The target is a DUF1877 family protein from Streptomyces: MSIIVEFFVAPDDTSASLALQTGPGRAFESLLVGNFDPVVAVVEWECLLAGGSFEELVEAGEPRIVAAQDNGGGVVLAISPRLSTALADATHSRLSDVASSWTRLRAEDGEVIDTEIADAIVGDLAALVSSARRQNQNVYCRVA

The starting antibody Fv, numbered sequentially along each chain, is: VH: QVQLQESGPGLVKPSETLSLTCTVSGFSMKFSYLHWVRQAPGKGLEWLGVIRLPLNPNYNTPFTSRLTISVDTSKNQFSLKLSSVTAADTAVYYCARSIKTYLDHWGQGTLVTVSS VL: EIVLTQSPDFQSVTPKEKVTITCRASQSVGLGLHWYQQKPDQSPKLLIKHASTLMSGIPSRFSGSGSGTDFTLTINSLEAEDAATYYCQQFSNGRATFGQGTKLEIK

The two are predicted to dock like this:
């Protein structure tokens, strides 16, 4: 199933919600990726980087919804402060280990993600998160 | 603690619409996969469909023209409507959730009989 | 659509014996194959997720193995309470399927 996944930098939830209908476009610094379930992925990445169980994070409300279209259109999610901090602070070696672990988790669900693609996604997201931190802004994800 | 409970009429006449509601508690319905599964007497489990917001529902192919699954997050409920029922639709109906690919919590099931 | 075929459909078994149930998928599901137990007049209960991960509270006599297309559920030293119907299940591309079930009865 093809899913459009865009991570982007915005100063607050109100600004991030503007990306709901058509994506962040040129208005926000962004990273376009796709073809994986970002709701599951952001929870898995947080577990791998910062600990906790998948079930505990989901029950605590991760990921947080910022805006949603009715009837299953698009949604804008917030990347948690805990995941953002962990991504920004991680070494290249740690991010590579996380990417490898993530491909194994995808295989448990019957999905194949190329290791080089997983490395790029996690690494590029970490770079985007670091950029957001330098700007005192947050990272969001639009899913469509 | 995660709970799901089916409710609705136990008897439905042929050609009418079977309508069931699943009330959930102890978890957020947002981003959970919310499934309907049924089991005819003496038969195996038959998956009917699933919904996970913000995505559209997915229905098992034989039911695409008759089945509607919907969510009301304000009431912690999701629903099944199956139109134009016949005796072949007599079954125990279960609601269940999954966060990933495994259905970890199930309702008790409710028997729906299609009879004149 | 991914078809799951279980074997056997039915087995009459003696307590304390080892029981093996298989599930074959028409396409690879990786480790995304899960096992359920259903006792008469009850809802299905998840036993094993991801082919081999035993759920909390499930007796250790249950185990699972396999990957790709071929999977096995094993009950080592069957107990009378294990008389039930067992199902395998997968959920790929937003669509789930169940195996047809394997009914175990006590001799």
């Amino acid at each position: 199933m093809s899913i459009i996944v865009e991570f982007f930098v915005a100063p607050d939830d109100t600004s991030a919600s503007l990306a709901l209908q058509t994506g962040p476009g040129r208005a926000f610094e962004s990273l376009l990726v796709g073809n994986f379930d970002p709701v599951v992925a952001v929870v898995e990445w947080e577990c791998l980087l910062a600990g906790g169980s998948f079930e505990e994070l989901v029950e605590a409300g991760e990921p947080r919804i910022v805006a949603a279209q009715d009837n299953g259109g698009g949604v804008v999610l917030a990347i948690s402060p805990r995941l953002s901090t962990a991504l920004a602070d991680a070494t290249h070696s740690r991010l590579s280990d996380v990417a490898s672990s993530w491909t194994r988790l995808r295989a448990e669900d019957g999905e194949v993600i190329d290791t080089e693609i997983a490395d790029a996604i996690v690494g590029d997201l970490a770079a985007l998160v670091s950029s957001a931190r330098r700007q005192n802004q947050n990272v969001y994800c639009r899913v469509a | 603690q995660v709970q799901l409970q089916e409710s609705g009429p136990g008897l439905v006449k042929p050609s009418e619409t079977l309508s069931l509601t699943c009330t959930v508690s102890g978890f957020s319905m947002k981003f959970s996969y919310l499934h309907w599964v049924r089991q005819a007497p003496g038969k195996g489990l038959e998956w009917l469909g699933v919904i996970r917001l913000p995505l559209n529902p997915n229905y098992n192919t034989p039911f695409t023209s008759r089945l509607t699954i919907s969510v009301d997050t304000s009431k912690n409920q999701f629903s099944l409507k199956l139109s134009s029922v016949t005796a072949a639709d007599t079954a125990v109906y279960y609601c269940a959730r999954s966060i990933k690919t495994y259905l970890d919590h199930w309702g008790q099931g409710t028997l729906v009989t299609v009879s004149s | 659509e991914i078809v799951l075929t279980q074997s056997p459909d039915f087995q009459s078994v003696t307590p304390k014996e080892k029981v093996t149930i298989t599930c074959r998928a028409s396409q690879s599901v990786g480790l995304g194959l899960h096992w359920y137990q259903q006792k008469p007049d009850q809802s299905p209960k998840l036993l094993i997720k991801h082919a081999s991960t035993l759920m909390s509270g499930i007796p250790s006599r249950f185990s699972g193995s396999g990957s790709g297309t071929d999977f096995t559920l094993t009950i080592n030293s069957l107990e009378a309470e294990d008389a039930a119907t067992y199902y395998c299940q997968q959920f790929s591309n937003g669509r789930a399927t169940f195996g047809q079930g394997t009914k175990l009865e006590i001799k």

All structures and binding effects here are computational predictions, not experimental measurements.

## Step 1

VH N56 grazes target N71 and G72, while VH K100 forms a salt bridge with target E44. What does changing N to L at position 56 and K to Y at position 100 do to the complex's predicted strength?

It weakens it greatly, so the start remains the reference, the best design so far. No reliable pose emerges; losing the salt bridge is one possible cause.

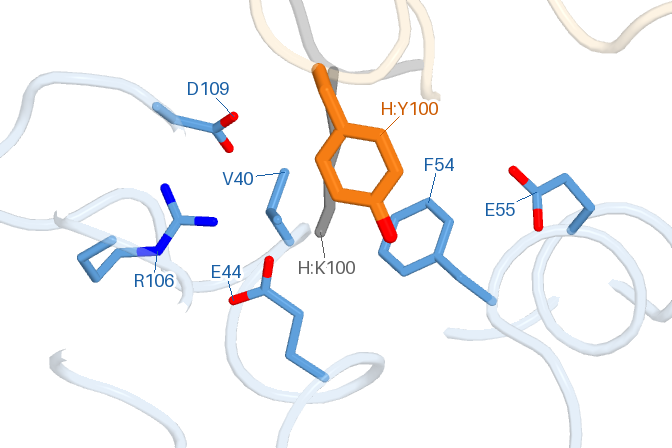
VH K (gray) to Y (orange) at position 100, with target E44, F54 and D109 (blue). These views use one predicted model apiece and draw its polar contacts as dashes; the text counts only contacts that most of the models share.

## Step 2

VL V29 brushes target A107 and G110. With V to I at position 29, is the predicted binding stronger or weaker?

Neither, and the reference stays. Isoleucine makes the same faint contacts, probably too peripheral to matter.

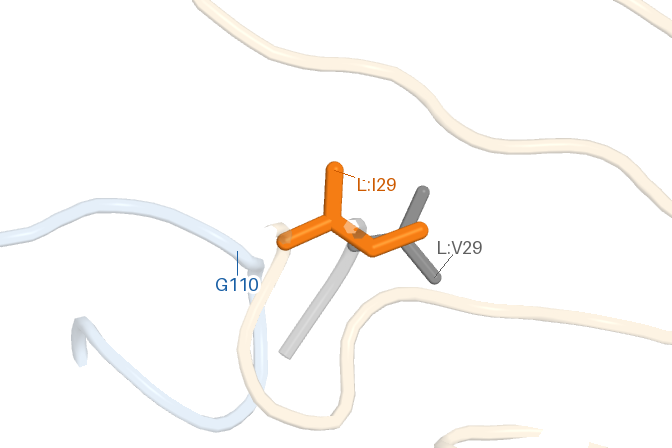
VL V to I at position 29, with target G110.

## Step 3

VH K100 pairs with target E44, and VL H50 touches target E108 and hydrogen-bonds to D109. Would K to Y at VH position 100 and H to R at VL position 50 improve the binder?

Probably not; it looks far worse and is dropped. The pose is uncertain, but both variants lacking VH K100 fare badly, suggesting that its charge matters.

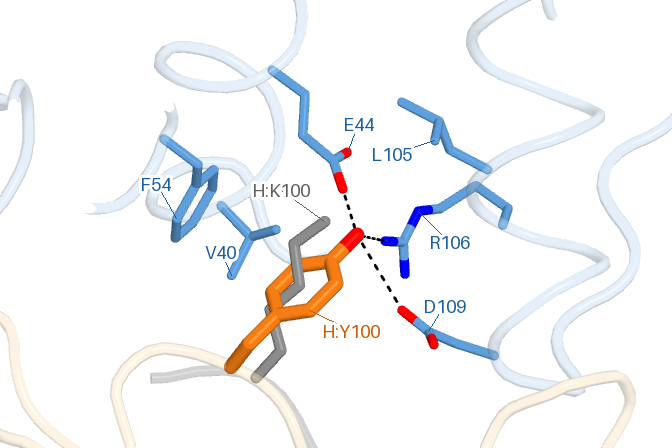
VH K to Y at position 100, with target E44, R106 and D109.

## Step 4

VH L53 has no lasting contact, while VH P54 lies against target G74 and V75. Do L to V at position 53 and P to F at position 54 make the binder stickier?

Yes, it is predicted to be much stickier and becomes the reference. VH V53, F54 and L55 form backbone hydrogen bonds with target N71, G74 and G72 respectively, and VH L55 reaches target V143 and A144. Replacing proline frees a backbone NH, which may help seat the loop, though neither change is tested alone.

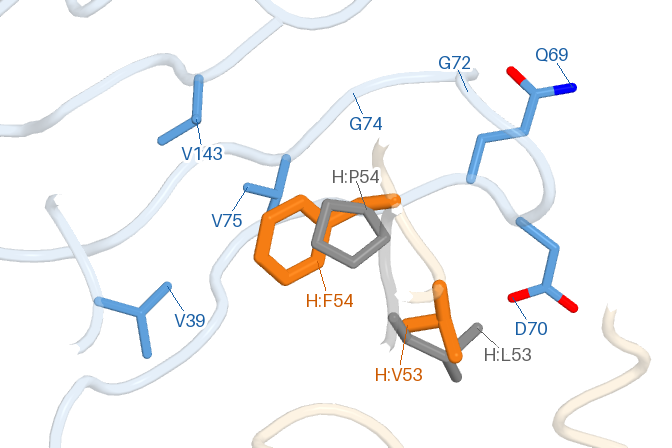
VH L to V at position 53 and P to F at position 54, with target G72, G74 and V75.

## Step 5

VH R52 forms a salt bridge with target D37, and VH V53 a backbone bond with target N71. What do R to F at position 52 and V to H at position 53 do to the interaction?

They are predicted to loosen it, so neither stays. Histidine keeps the backbone bond, but phenylalanine only skims target V39. The lost charge pair is the likelier cause.

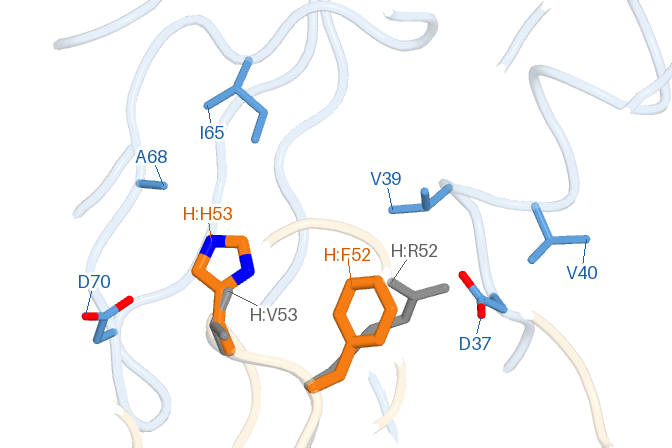
VH R to F at position 52 and V to H at position 53, with target D37, V39 and D70.

## Step 6

VH F54 rests on target G74 and V75. Could you tell me whether F to V at position 54 loses or gains affinity?

It loses predicted affinity and is set aside. Valine keeps those contacts, but VH L55 leaves target V143. The smaller side chain probably fills this nonpolar patch less well.

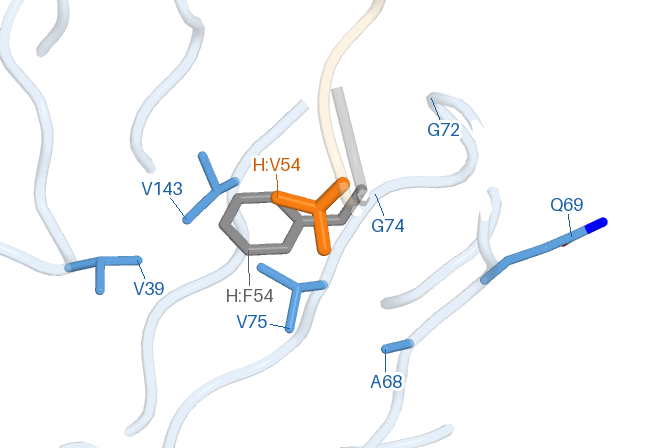
VH F to V at position 54, with target G74, V75 and V143.

## Step 7

VH F54 covers target G74 and V75, and VL N93 shares a backbone bond with target M1. How do F to S at VH position 54 and N to W at VL position 93 affect the complex's computed strength?

They weaken it, and the reference stands. Serine bonds to the target backbone but loses V75, while tryptophan meets target E111. Extra polar bonds apparently cannot replace aromatic packing.

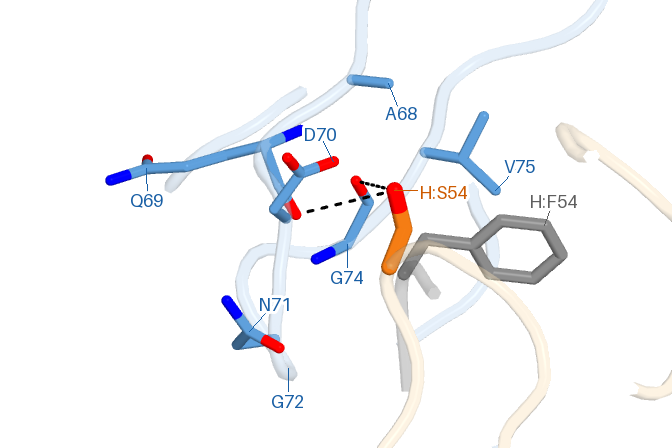
VH F to S at position 54, with target Q69, G72 and G74.

## Step 8

VH V53 bonds to target N71's backbone, and VH T101 hydrogen-bonds to target D109. Do V to L at position 53 and T to H at position 101 give a stronger binder or a weaker one?

Neither; predicted binding is equivalent, and the reference stays. Leucine loses the backbone bond, while histidine bonds to target E111 instead of D109. Unless these effects cancel, valine probably contributes little in step 4.

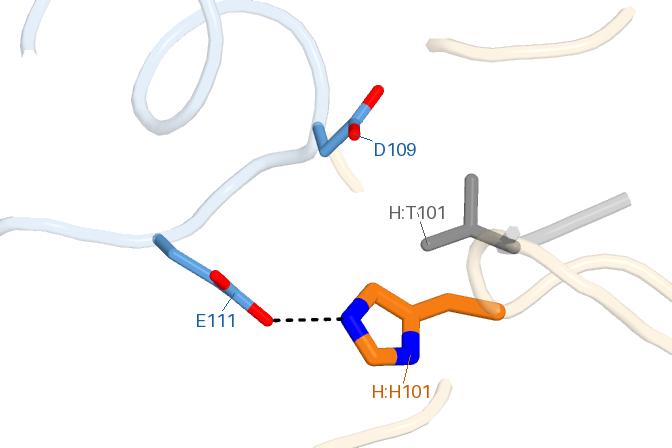
VH T to H at position 101, with target D109 and E111.

## Step 9

VH F54 bonds to target G74's backbone, and VH N56 grazes target N71 and G72. Would F to I at position 54 and N to D at position 56 help?

Probably not; the pair looks worse and is discarded. Aspartate stays marginal, isoleucine packs without the backbone bond, and VH L55 loses target G72, V143 and A144. The loop may sit less well without the ring.

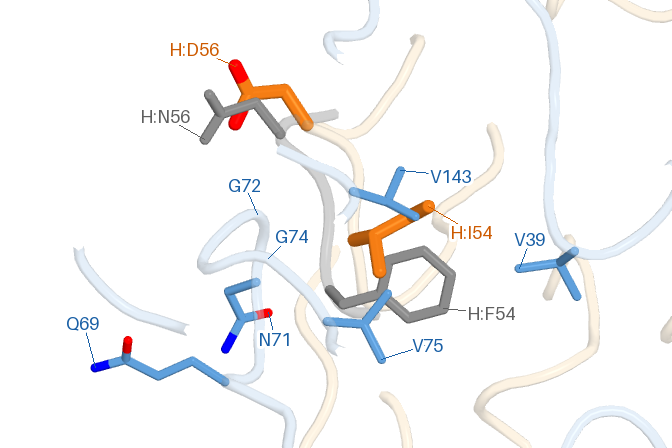
VH F to I at position 54 and N to D at position 56, with target N71, G74 and V75.

## Step 10

VL V29 shares a backbone bond with target G110, while VL G94 has no stable contact. Do V to L at position 29 and G to M at position 94 make the binder stickier?

No, it is modelled as about equally sticky, so neither is kept. Leucine retains the bond and methionine finds no partner, suggesting that these side chains matter little.

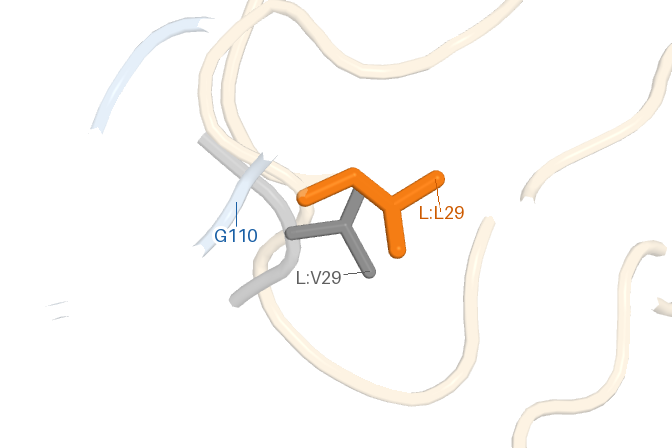
VL V to L at position 29, with target G110.

## Step 11

VH Y33 hydrogen-bonds to target D37, and VH F54 sits against target G74 and V75. What do Y to F at position 33 and F to Y at position 54 do to the interaction?

Nothing notable; the predicted interaction holds, as does the reference. VH F33 trades the hydrogen bond for contact with target M1, and VH Y54 keeps the old ring's contacts. Either ring seems to suit position 54.

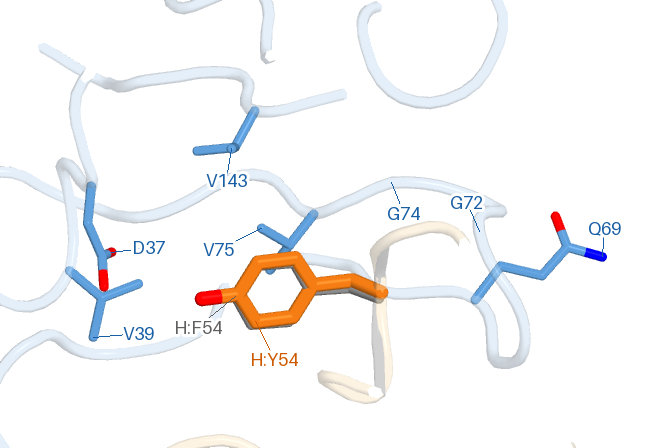
VH F to Y at position 54, with target G74, V75 and V143.

## Step 12

VH S28 makes no persistent contact, and VL G30 skims target A107 and G110. Is affinity lost or gained with S to N at VH position 28 and G to L at VL position 30?

Predicted affinity is gained, and this becomes the reference. Leucine nestles against target A107, G110, E111 and V112, while VH V53 and F54 add contacts too. Asparagine remains unengaged, so leucine's added surface is the likelier explanation, though it is not tested alone.

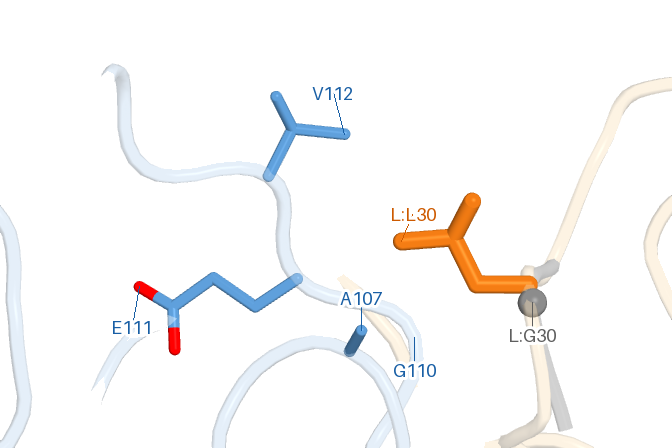
VL G to L at position 30, with target A107, G110, E111 and V112.

## Step 13

VH F54 now touches target V39, G74, V75 and V143, and VL F91 brushes target D109. What do F to S at VH position 54 and F to H at VL position 91 do to the complex's predicted strength?

They weaken it and are dropped. Histidine stays peripheral, while serine bonds to target Q69 and G74 but misses V39 and V143, again suggesting lost nonpolar packing.

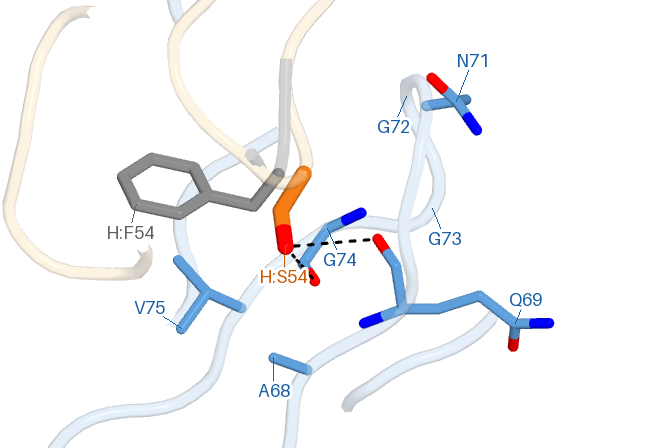
VH F to S at position 54, with target Q69, G74 and V75.

## Step 14

VH F31 leans on target G61, P63 and I65. Does F to I at position 31 give a stronger binder or a weaker one?

A stronger one is predicted, and it becomes the reference. Isoleucine keeps target P63 and I65 and exchanges G61 for V39. Its branched shape may fit this hydrophobic patch better, even though VH Y33 loses its bond to target D37.

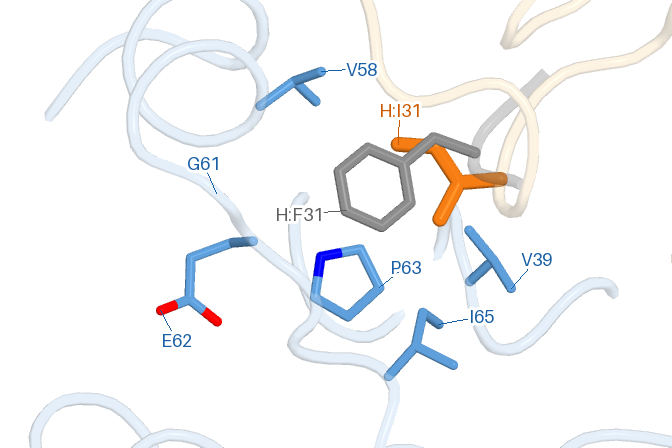
VH F to I at position 31, with target V39, P63 and I65.

## Step 15

VH R52 pairs with target D37, while VL M55 has no regular partner. Would R to Y at VH position 52 and M to E at VL position 55 make the binder better?

Probably not; it looks worse, and the reference stays. Glutamate engages nothing steadily, and tyrosine replaces the salt bridge with a hydrogen bond. As in step 5, target D37 seems to prefer a positive partner.

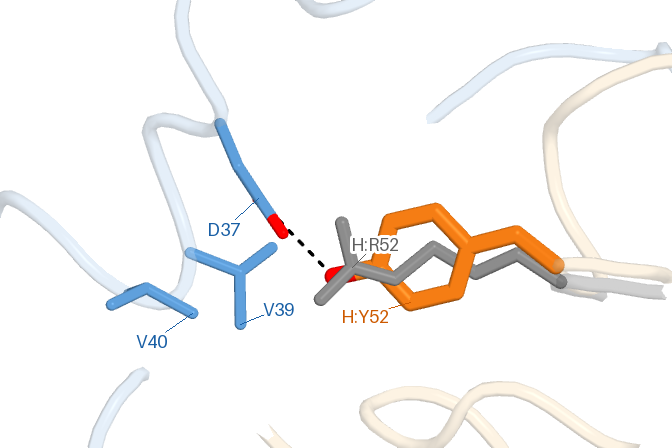
VH R to Y at position 52, with target D37, V39 and V40.

## Step 16

VL N93 lightly touches target M1. Does N to D at position 93 make the binder stickier?

No, it is predicted to be about equally sticky, and the change is not kept. Aspartate bonds to target M1's backbone, perhaps gaining no more than it gives up in bonds to water.

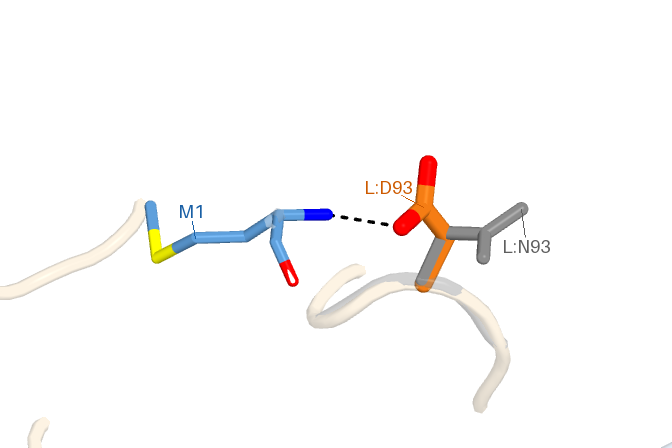
VL N to D at position 93, with target M1.

## What does this target want from a binder?

The best design carries the changes from steps 4, 12 and 14 and is predicted to bind far better than the start: VH: QVQLQESGPGLVKPSETLSLTCTVSGFNMKISYLHWVRQAPGKGLEWLGVIRVFLNPNYNTPFTSRLTISVDTSKNQFSLKLSSVTAADTAVYYCARSIKTYLDHWGQGTLVTVSS VL: EIVLTQSPDFQSVTPKEKVTITCRASQSVLLGLHWYQQKPDQSPKLLIKHASTLMSGIPSRFSGSGSGTDFTLTINSLEAEDAATYYCQQFSNGRATFGQGTKLEIK

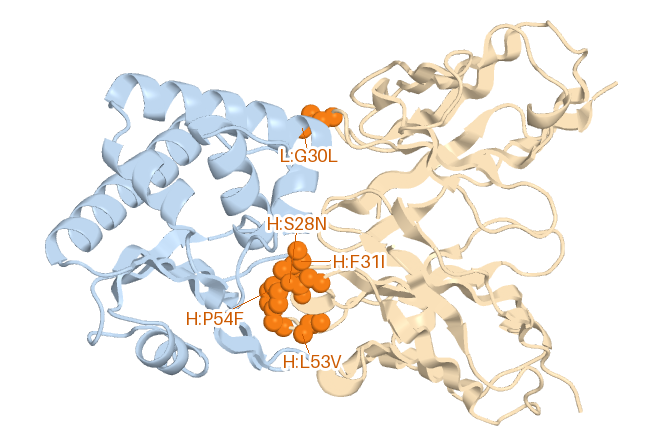
The final complex, with the target pale blue, the binder pale orange and side chains that differ from the start as orange spheres.

The predictions favor an aromatic ring at VH 54 against target G74, V75 and V143, in a loop that bonds to the target's backbone. They favor isoleucine over phenylalanine at VH 31, beside target V39, P63 and I65, and probably leucine at VL 30, against target A107 and V112. They also favor keeping positive VH R52 and K100 opposite target D37 and E44, although these are only ever replaced alongside another change.

They argue against aromatic replacements for those two charges, and against small or aliphatic residues at VH 54. The changes tried at VL 29, 93 and 94 bring no predicted gain.